The target, putative phosphatase SCF76.19c from Actinomycetes: MNYAVGNMLVAVNVALRDGAAAVADPFSGEVFFTDGEVAWVRHRGVDTELAPTPASQLVDVNLDPPSPSAPGFRAVDLLAHPRFVERFRPRVVSTTLALAWVAAGKRAAYVTDGGDLSRSVHFAAGIAVCRAAGCVVTGTDGGPIGPAGRGLVVAADAETHRLLMSLIHG

The starting minibinder, 83 residues long: NARDPVELTDAEIEELARKIRAALDAALAIVLRAAKRRGIPVNVPPIELPGGVTFINIVYDDDGEVLLTASNTPDRPVKRKKN

Computed backbone of the complex, before any changes:
């Protein structure tokens, strides 16, 4: 008999490069999507525009391989940082739905310290949805994701992103 | 560690596959309609869902080429192409 651990962490990601994208949750029936300009959630035939907010104070942190980066910053270091735990509530997750949850206002941010994620087939749709929703999307260095901008930090707003950057680099 | 493997019954696997298929069809419909509006030729072959839990990742480039990956569990390493 199998436990349904994957039921909580299963996601479907479909993307055009630099265009329309969707992240679907098989269990809630929610589909988070974008045409490249605006982001929505479809649920039970109703489309609602996404509006990110840091109000939950929840930060999802992904610790999955194939990270580690160089020994500067590791995403696990946020979990032990006193100012992080004072301001935010961490969750450790491994689903691409976590990106959609930031876009939807269910999380304040998502952090991973992985490599160059600009070409990741796992993150392409979630990144597109977050950008279209108006999230701040950077590498862990605060710049564009790519070979130099490794990892990923997605924040619901600029203030949350700025605080996370100060914790990562301070 | 006999408690590390988590198994689903055959019925639970079938329900999961049905839910994943519905999610896949919904996500594909959105993206393929957008591709058609942009004039991007996309050919999606039949996708067989694995018997286990999966992440399904489909990325189309501007030439309509498909990068497809699938993972059986959330704790599996990230893959860049389908298994």
């Amino acid at each position: 008999m199998n436990y349904a651990v994957g039921n909580m962490l299963v996601a479907v990601n479909v993307a055009l490069r630099d265009g329309a994208a969707a992240v679907a949750d098989p269990f809630s029936g929610e589909v988070f999507f974008t045409d490249g300009e605006v982001a929505w959630v479809r649920h039970r035939g109703v489309d609602t525009e996404l509006a990110p907010t840091p109000a939950s104070q929840l930060v999802d942190v992904n610790l999955d391989p194939p990270s580690p980066s160089a020994p500067g910053f590791r995403a696990v270091d946020l979990l032990a940082h006193p100012r992080f735990v004072e301001r935010f509530r961490p969750r450790v997750v491994s689903t691409t739905l976590a990106l959609a949850w930031v876009a939807a206002g269910k999380r304040a941010a998502y952090v991973t310290d992985g490599g160059d994620l600009s070409r990741s087939v796992h993150f392409a749709a979630g990144i597109a949805v977050c950008r279209a929703a108006g999230c701040v999307v950077t590498g862990t260095d605060g710049g564009p994701i790519g070979p130099a901008g490794r990892g990923l930090v997605v924040a619901a707003d600029a203030e949350t992103h700025r605080l996370l950057m100060s914790l990562i680099h301070g | 560690n006999a408690r590390d493997p988590v198994e689903l019954t055959d019925a639970e696997i079938e329900e999961l596959a049905r839910k994943i298929r519905a999610a896949l069809d919904a996500a594909l419909a959105i993206v393929l309609r957008a591709a058609k509006r942009r004039g991007i030729p996309v050919n999606v072959p039949p996708i067989e869902l694995p018997g286990g839990v999966t992440f399904i990742n489909i990325v189309y480039d501007d030439d309509g080429e498909v990068l497809l990956t699938a993972s059986n569990t959330p704790d599996r390493p990230v893959k860049r192409k389908k298994n």

The site centers on a target strand running through V10, V12, V14 and L16, beside a loop carrying P26 and F27. The starting binder lays its helix over these nonpolar side chains, while its I56, I58 and Y60 form hydrogen bonds with the strand's backbone.

Nothing here is measured: all structures and effects on binding are computed. Each design is made from, and compared with, the best one so far, called the baseline, which at first is the starting binder.

If A23I is made in the binder's helix, where alanine rests on target P26, does binding suffer? Yes, it is predicted to. Isoleucine adds contacts with target V12, A24, G29 and V31, but binder K19 loses target P26 and binder A27 loses target V14. The extra bulk probably props the helix away from the surface.

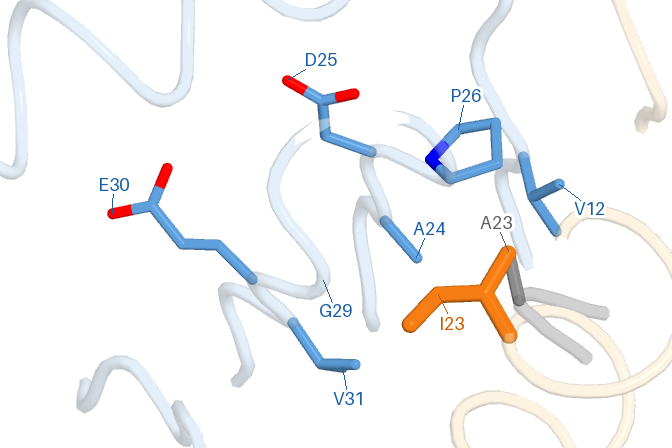
A23I, with the old side chain gray, the new one orange, and target residues including V12, A24 and P26 blue. Dashes in these pictures mark polar contacts in a single prediction; the text follows the consensus of the predictions, so the two can differ.

Does T73V, at a binder strand position with no steady hold on the target, gain affinity? No, predicted affinity is essentially unchanged. Valine finds no partner either, which may be why trading a hydroxyl for a methyl matters little.

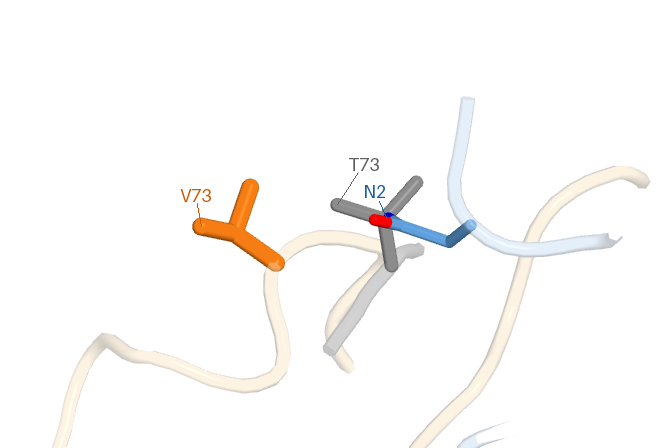
T73V, shown with target N2.

Does E7I, replacing a glutamate in the binder's first strand that has no lasting target contact, weaken or strengthen the association? Neither, in the model. Isoleucine also stays off the target, and binder F55 loses its contact with target L9 at no apparent cost.

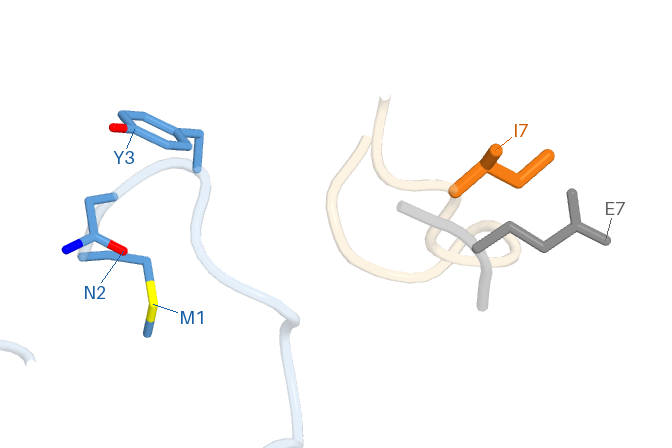
E7I, shown with target M1, N2 and Y3.

Will A35Y+I56F let the binder engage more strongly, given that its helical A35 touches target L16, while its loop residue I56 lies on target V12 and bonds to the backbone of A11 and N13? No, predicted binding is far weaker. Both rings keep the old side-chain partners, but the bond to A11 disappears, and binder F55 leaves target L9 and A11. Added bulk may disturb the backbone pairing, though neither replacement can be blamed alone.

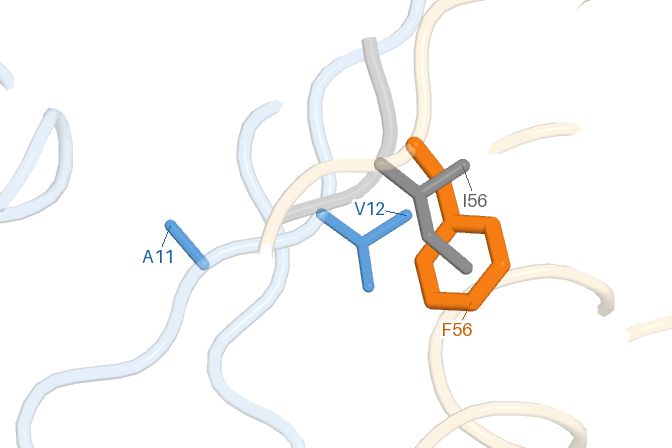
I56F, shown with target A11 and V12.

Would binding suffer with A23E+R80A, which replaces the alanine on target P26 and a strand arginine outside the interface? Yes, the model says it would. Glutamate reaches target A24, D25, P26 and G29, while binder A80 makes no steady contact. Crowding and a negative charge beside D25 are plausible causes, although R80A may contribute.

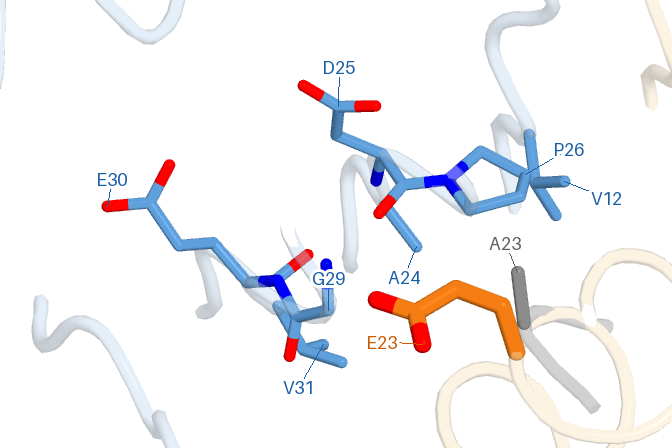
A23E, shown with target A24, D25, P26 and G29.

Is there affinity to gain from E7R+A35G, which changes the binder's unengaged glutamate and its alanine against target L16? No, computed affinity falls. Arginine finds no stable partner, and glycine only grazes L16. Glycine lacks alanine's methyl and tends to loosen helices, making it the likelier cause.

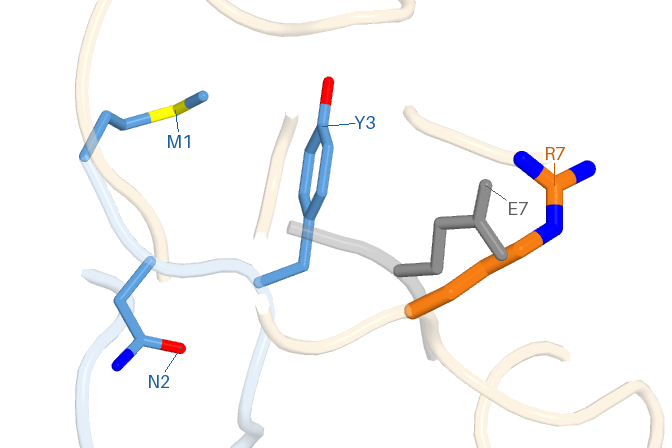
E7R, shown with target M1, N2 and Y3.

Does L28I, at a helix leucine that sits on target V14, weaken or strengthen the association? It weakens it, by prediction. Isoleucine still touches V14, so the contacts do not explain the loss. Branching close to the backbone may suit this helical position less well.

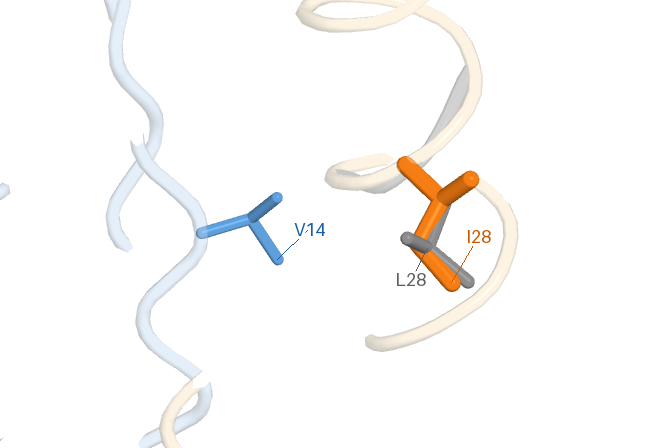
L28I, shown with target V14.

Will K19R+F55P tighten the binder's hold, when the helix lysine touches target P26 and the loop phenylalanine touches target L9, A11 and T95? No, the modelled hold is about as strong. Arginine keeps P26 and reaches target F27, hydrogen bonding to its backbone. Proline makes no steady contact, and hydrogen bonds to target A11 and H122 are lost. Gains and losses may cancel.

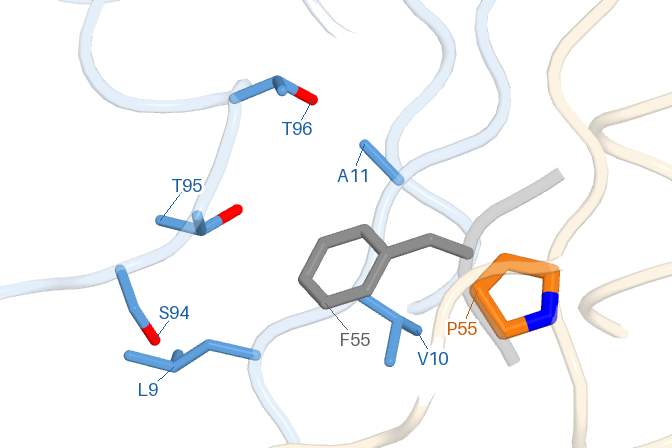
F55P, shown with target L9, A11 and T95.

If E7S+L16Y replaces the free glutamate and a helix leucine lying against target F27, does binding suffer? No, it is predicted to hold steady. Serine stays unengaged and tyrosine keeps the F27 contact, suggesting that binder position 16 has room for a ring.

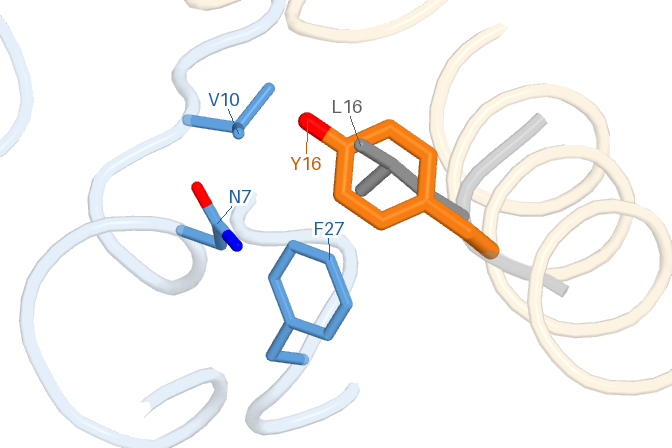
L16Y, shown with target N7, V10 and F27.

Does affinity rise with A27L+R38K in the helix, where alanine meets target V14 and arginine only brushes target L16, D18, G19 and A20? No, predicted affinity drops sharply. The model cannot place the binder reliably, so no new contacts can be read. Forcing leucine into an alanine's space seems more disruptive than exchanging two positive residues, but the effects are not separated.

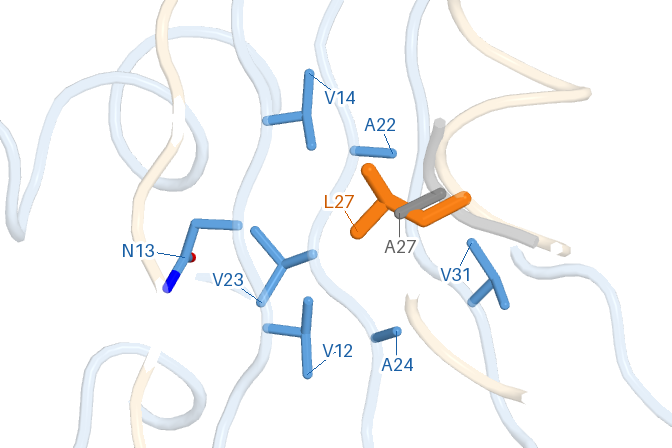
A27L, shown with target V12, V14, A22 and V31.

Does L16A+L28K, replacing the helix leucines on target F27 and V14 respectively, weaken or strengthen the association? The model has it weakening. Alanine still touches F27, but lysine hardly reaches V14, and the binder shifts. A charged side chain probably suits this nonpolar patch poorly, though the smaller residue at 16 may also matter.

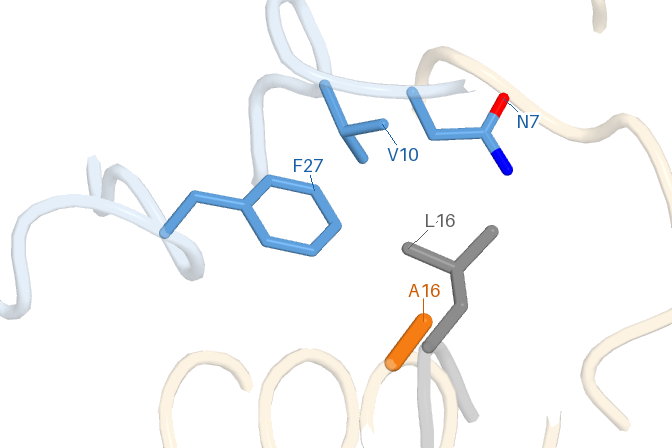
L16A, shown with target N7, V10 and F27.

Will E7D, shortening the binder glutamate that lacks a target partner, make engagement stronger? No, it is expected to be about the same. Aspartate keeps the charge and likewise stays out of the interface, which probably explains the indifference.

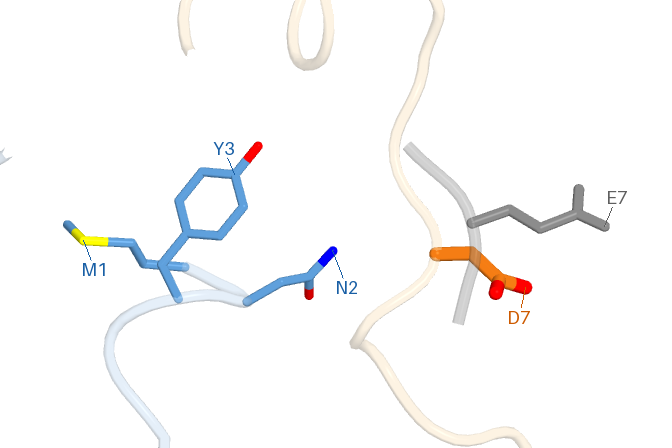
E7D, shown with target M1, N2 and Y3.

Would binding suffer from L8T+K19V, where the binder's strand leucine touches target Y3 and its lysine touches target P26? No, computed binding stays about level. Threonine gives up Y3 while valine keeps P26. Either the Y3 contact is worth little or valine makes up for it.

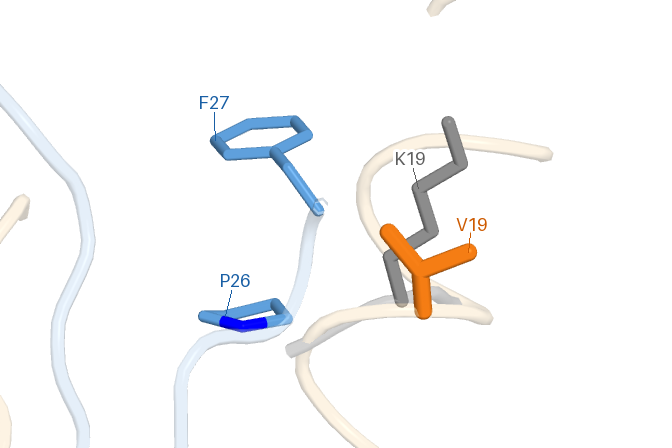
K19V, shown with target P26 and F27.

Does T9L+A23L gain affinity by replacing a loop threonine with no steady contact and the helix alanine on target P26? No, modelled affinity is much lower. Binder L9 remains unengaged, while L23 meets target A24, P26 and G29. The binder shifts and its K19 leaves P26. This again suggests crowding at position 23, although T9L may share the blame.

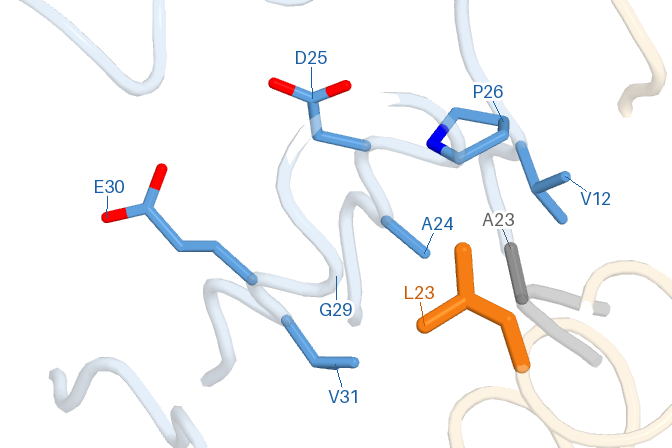
A23L, shown with target A24, P26 and G29.

Does K19L, at the helix lysine resting on target P26, weaken or strengthen the association? It strengthens it in the model, and this design becomes the baseline. Leucine covers both P26 and F27, and binder N57 gains a hydrogen bond to the backbone of target N13, though some contacts elsewhere lapse. Leucine may combine the nonpolar character and reach that suit these rings. Valine does not reach F27 and arginine brings a charge, but both were tried alongside other replacements.

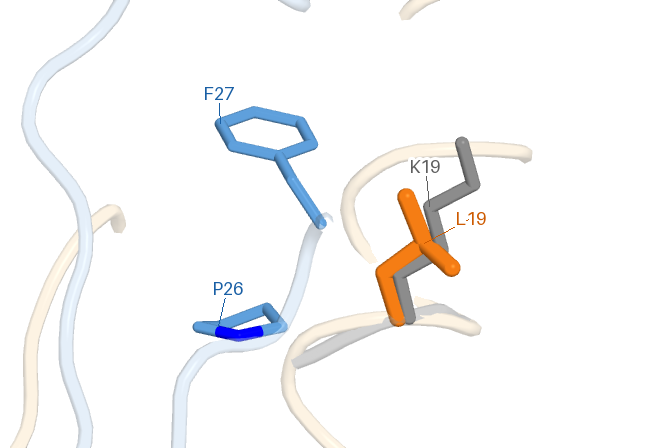
K19L, shown with target P26 and F27.

With K19L in place, will I58W let the binder engage more strongly, at a strand residue whose backbone pairs with target N13 and A15? No, less strongly, by prediction. Tryptophan keeps no steady contact, and binder I56 also loses its bond to target A11. The large ring probably cannot fit with the strands paired, and new contacts elsewhere with target V5, M8 and V10 do not appear to compensate.

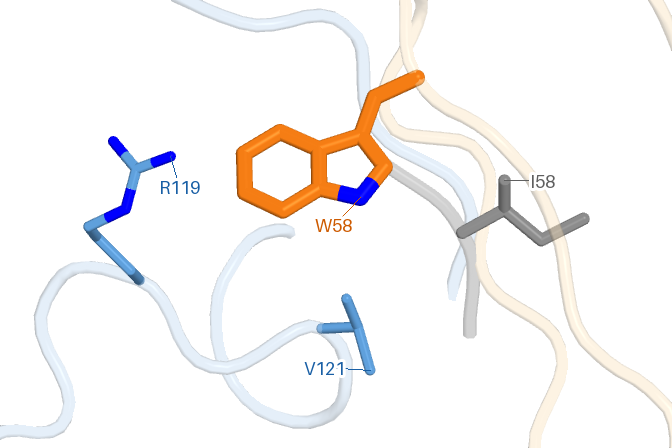
I58W, with the old binder laid onto the new pose, shown with target R119 and V121.

If N57P+P74F is made, does binding suffer, given that the baseline's loop N57 hydrogen bonds to target N13 and H122 and touches V121, while its strand P74 has no steady contact? No, predicted binding improves, and both replacements join the baseline. Proline has no lasting partner, but phenylalanine lies against target M8 and V10. The binder shifts, bringing its L8, E12 and E15 to target V5, N2 and M1 respectively, while its L19 leaves target P26. Proline lacks a backbone NH, so moving it from 57 to 74 may change which segment pairs best with the target, with the new ring adding nonpolar contact. Neither replacement is tested alone.

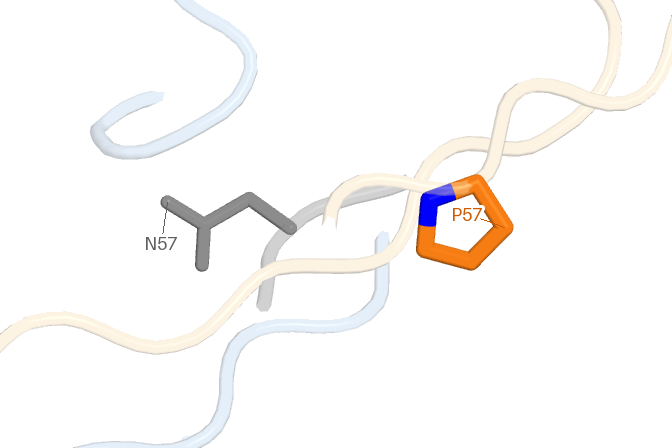
N57P, with the old binder laid onto the new pose and no target residue near enough to draw.

The best design overall carries K19L+N57P+P74F: NARDPVELTDAEIEELARLIRAALDAALAIVLRAAKRRGIPVNVPPIELPGGVTFIPIVYDDDGEVLLTASNTFDRPVKRKKN

It is predicted to bind far better than the starting binder, and its interface is modelled with confidence. The helix still covers the nonpolar patch, but a different segment now pairs with the target strand: binder L67, T69, S71, T73 and D75 form backbone hydrogen bonds with target R17, A15, N13, A11 and L9 respectively. Binder D61 adds a salt bridge to target R17.

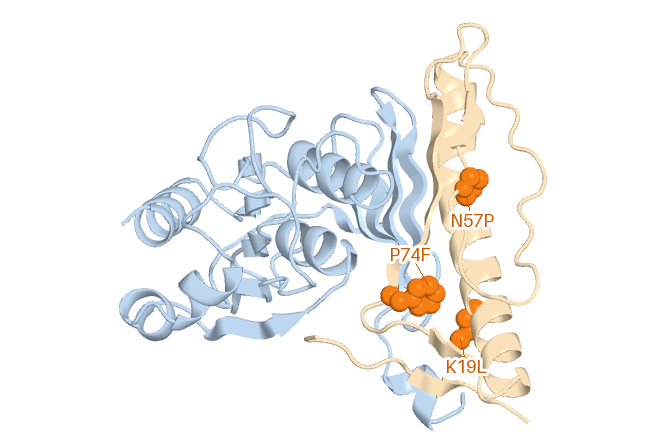
The final complex, with the target pale blue, the binder pale orange, and side chains that differ from the start as orange spheres.

What does this target want from a binder? The predictions favor a strand paired along the target's backbone from L9 to R17, beside a helix with a closely fitting nonpolar face. On that helix, L16 and L19 meet target F27, while I20, L24, L28 and V31 follow target V10, V12, V14 and L16. Leucine is preferred at binder positions 19 and 28, and alanine at 23 and probably at 27 and 35. Phenylalanine at 74, against target M8 and V10, is favored together with proline at 57, whereas binder position 7 seems to matter little.

The predictions argue against enlarging the helix's contact alanines, against isoleucine at 28, and against bulky rings that disrupt backbone pairing. With less certainty, because each comes with a second replacement, they also disfavor charge at 23 or 28 and glycine at 35.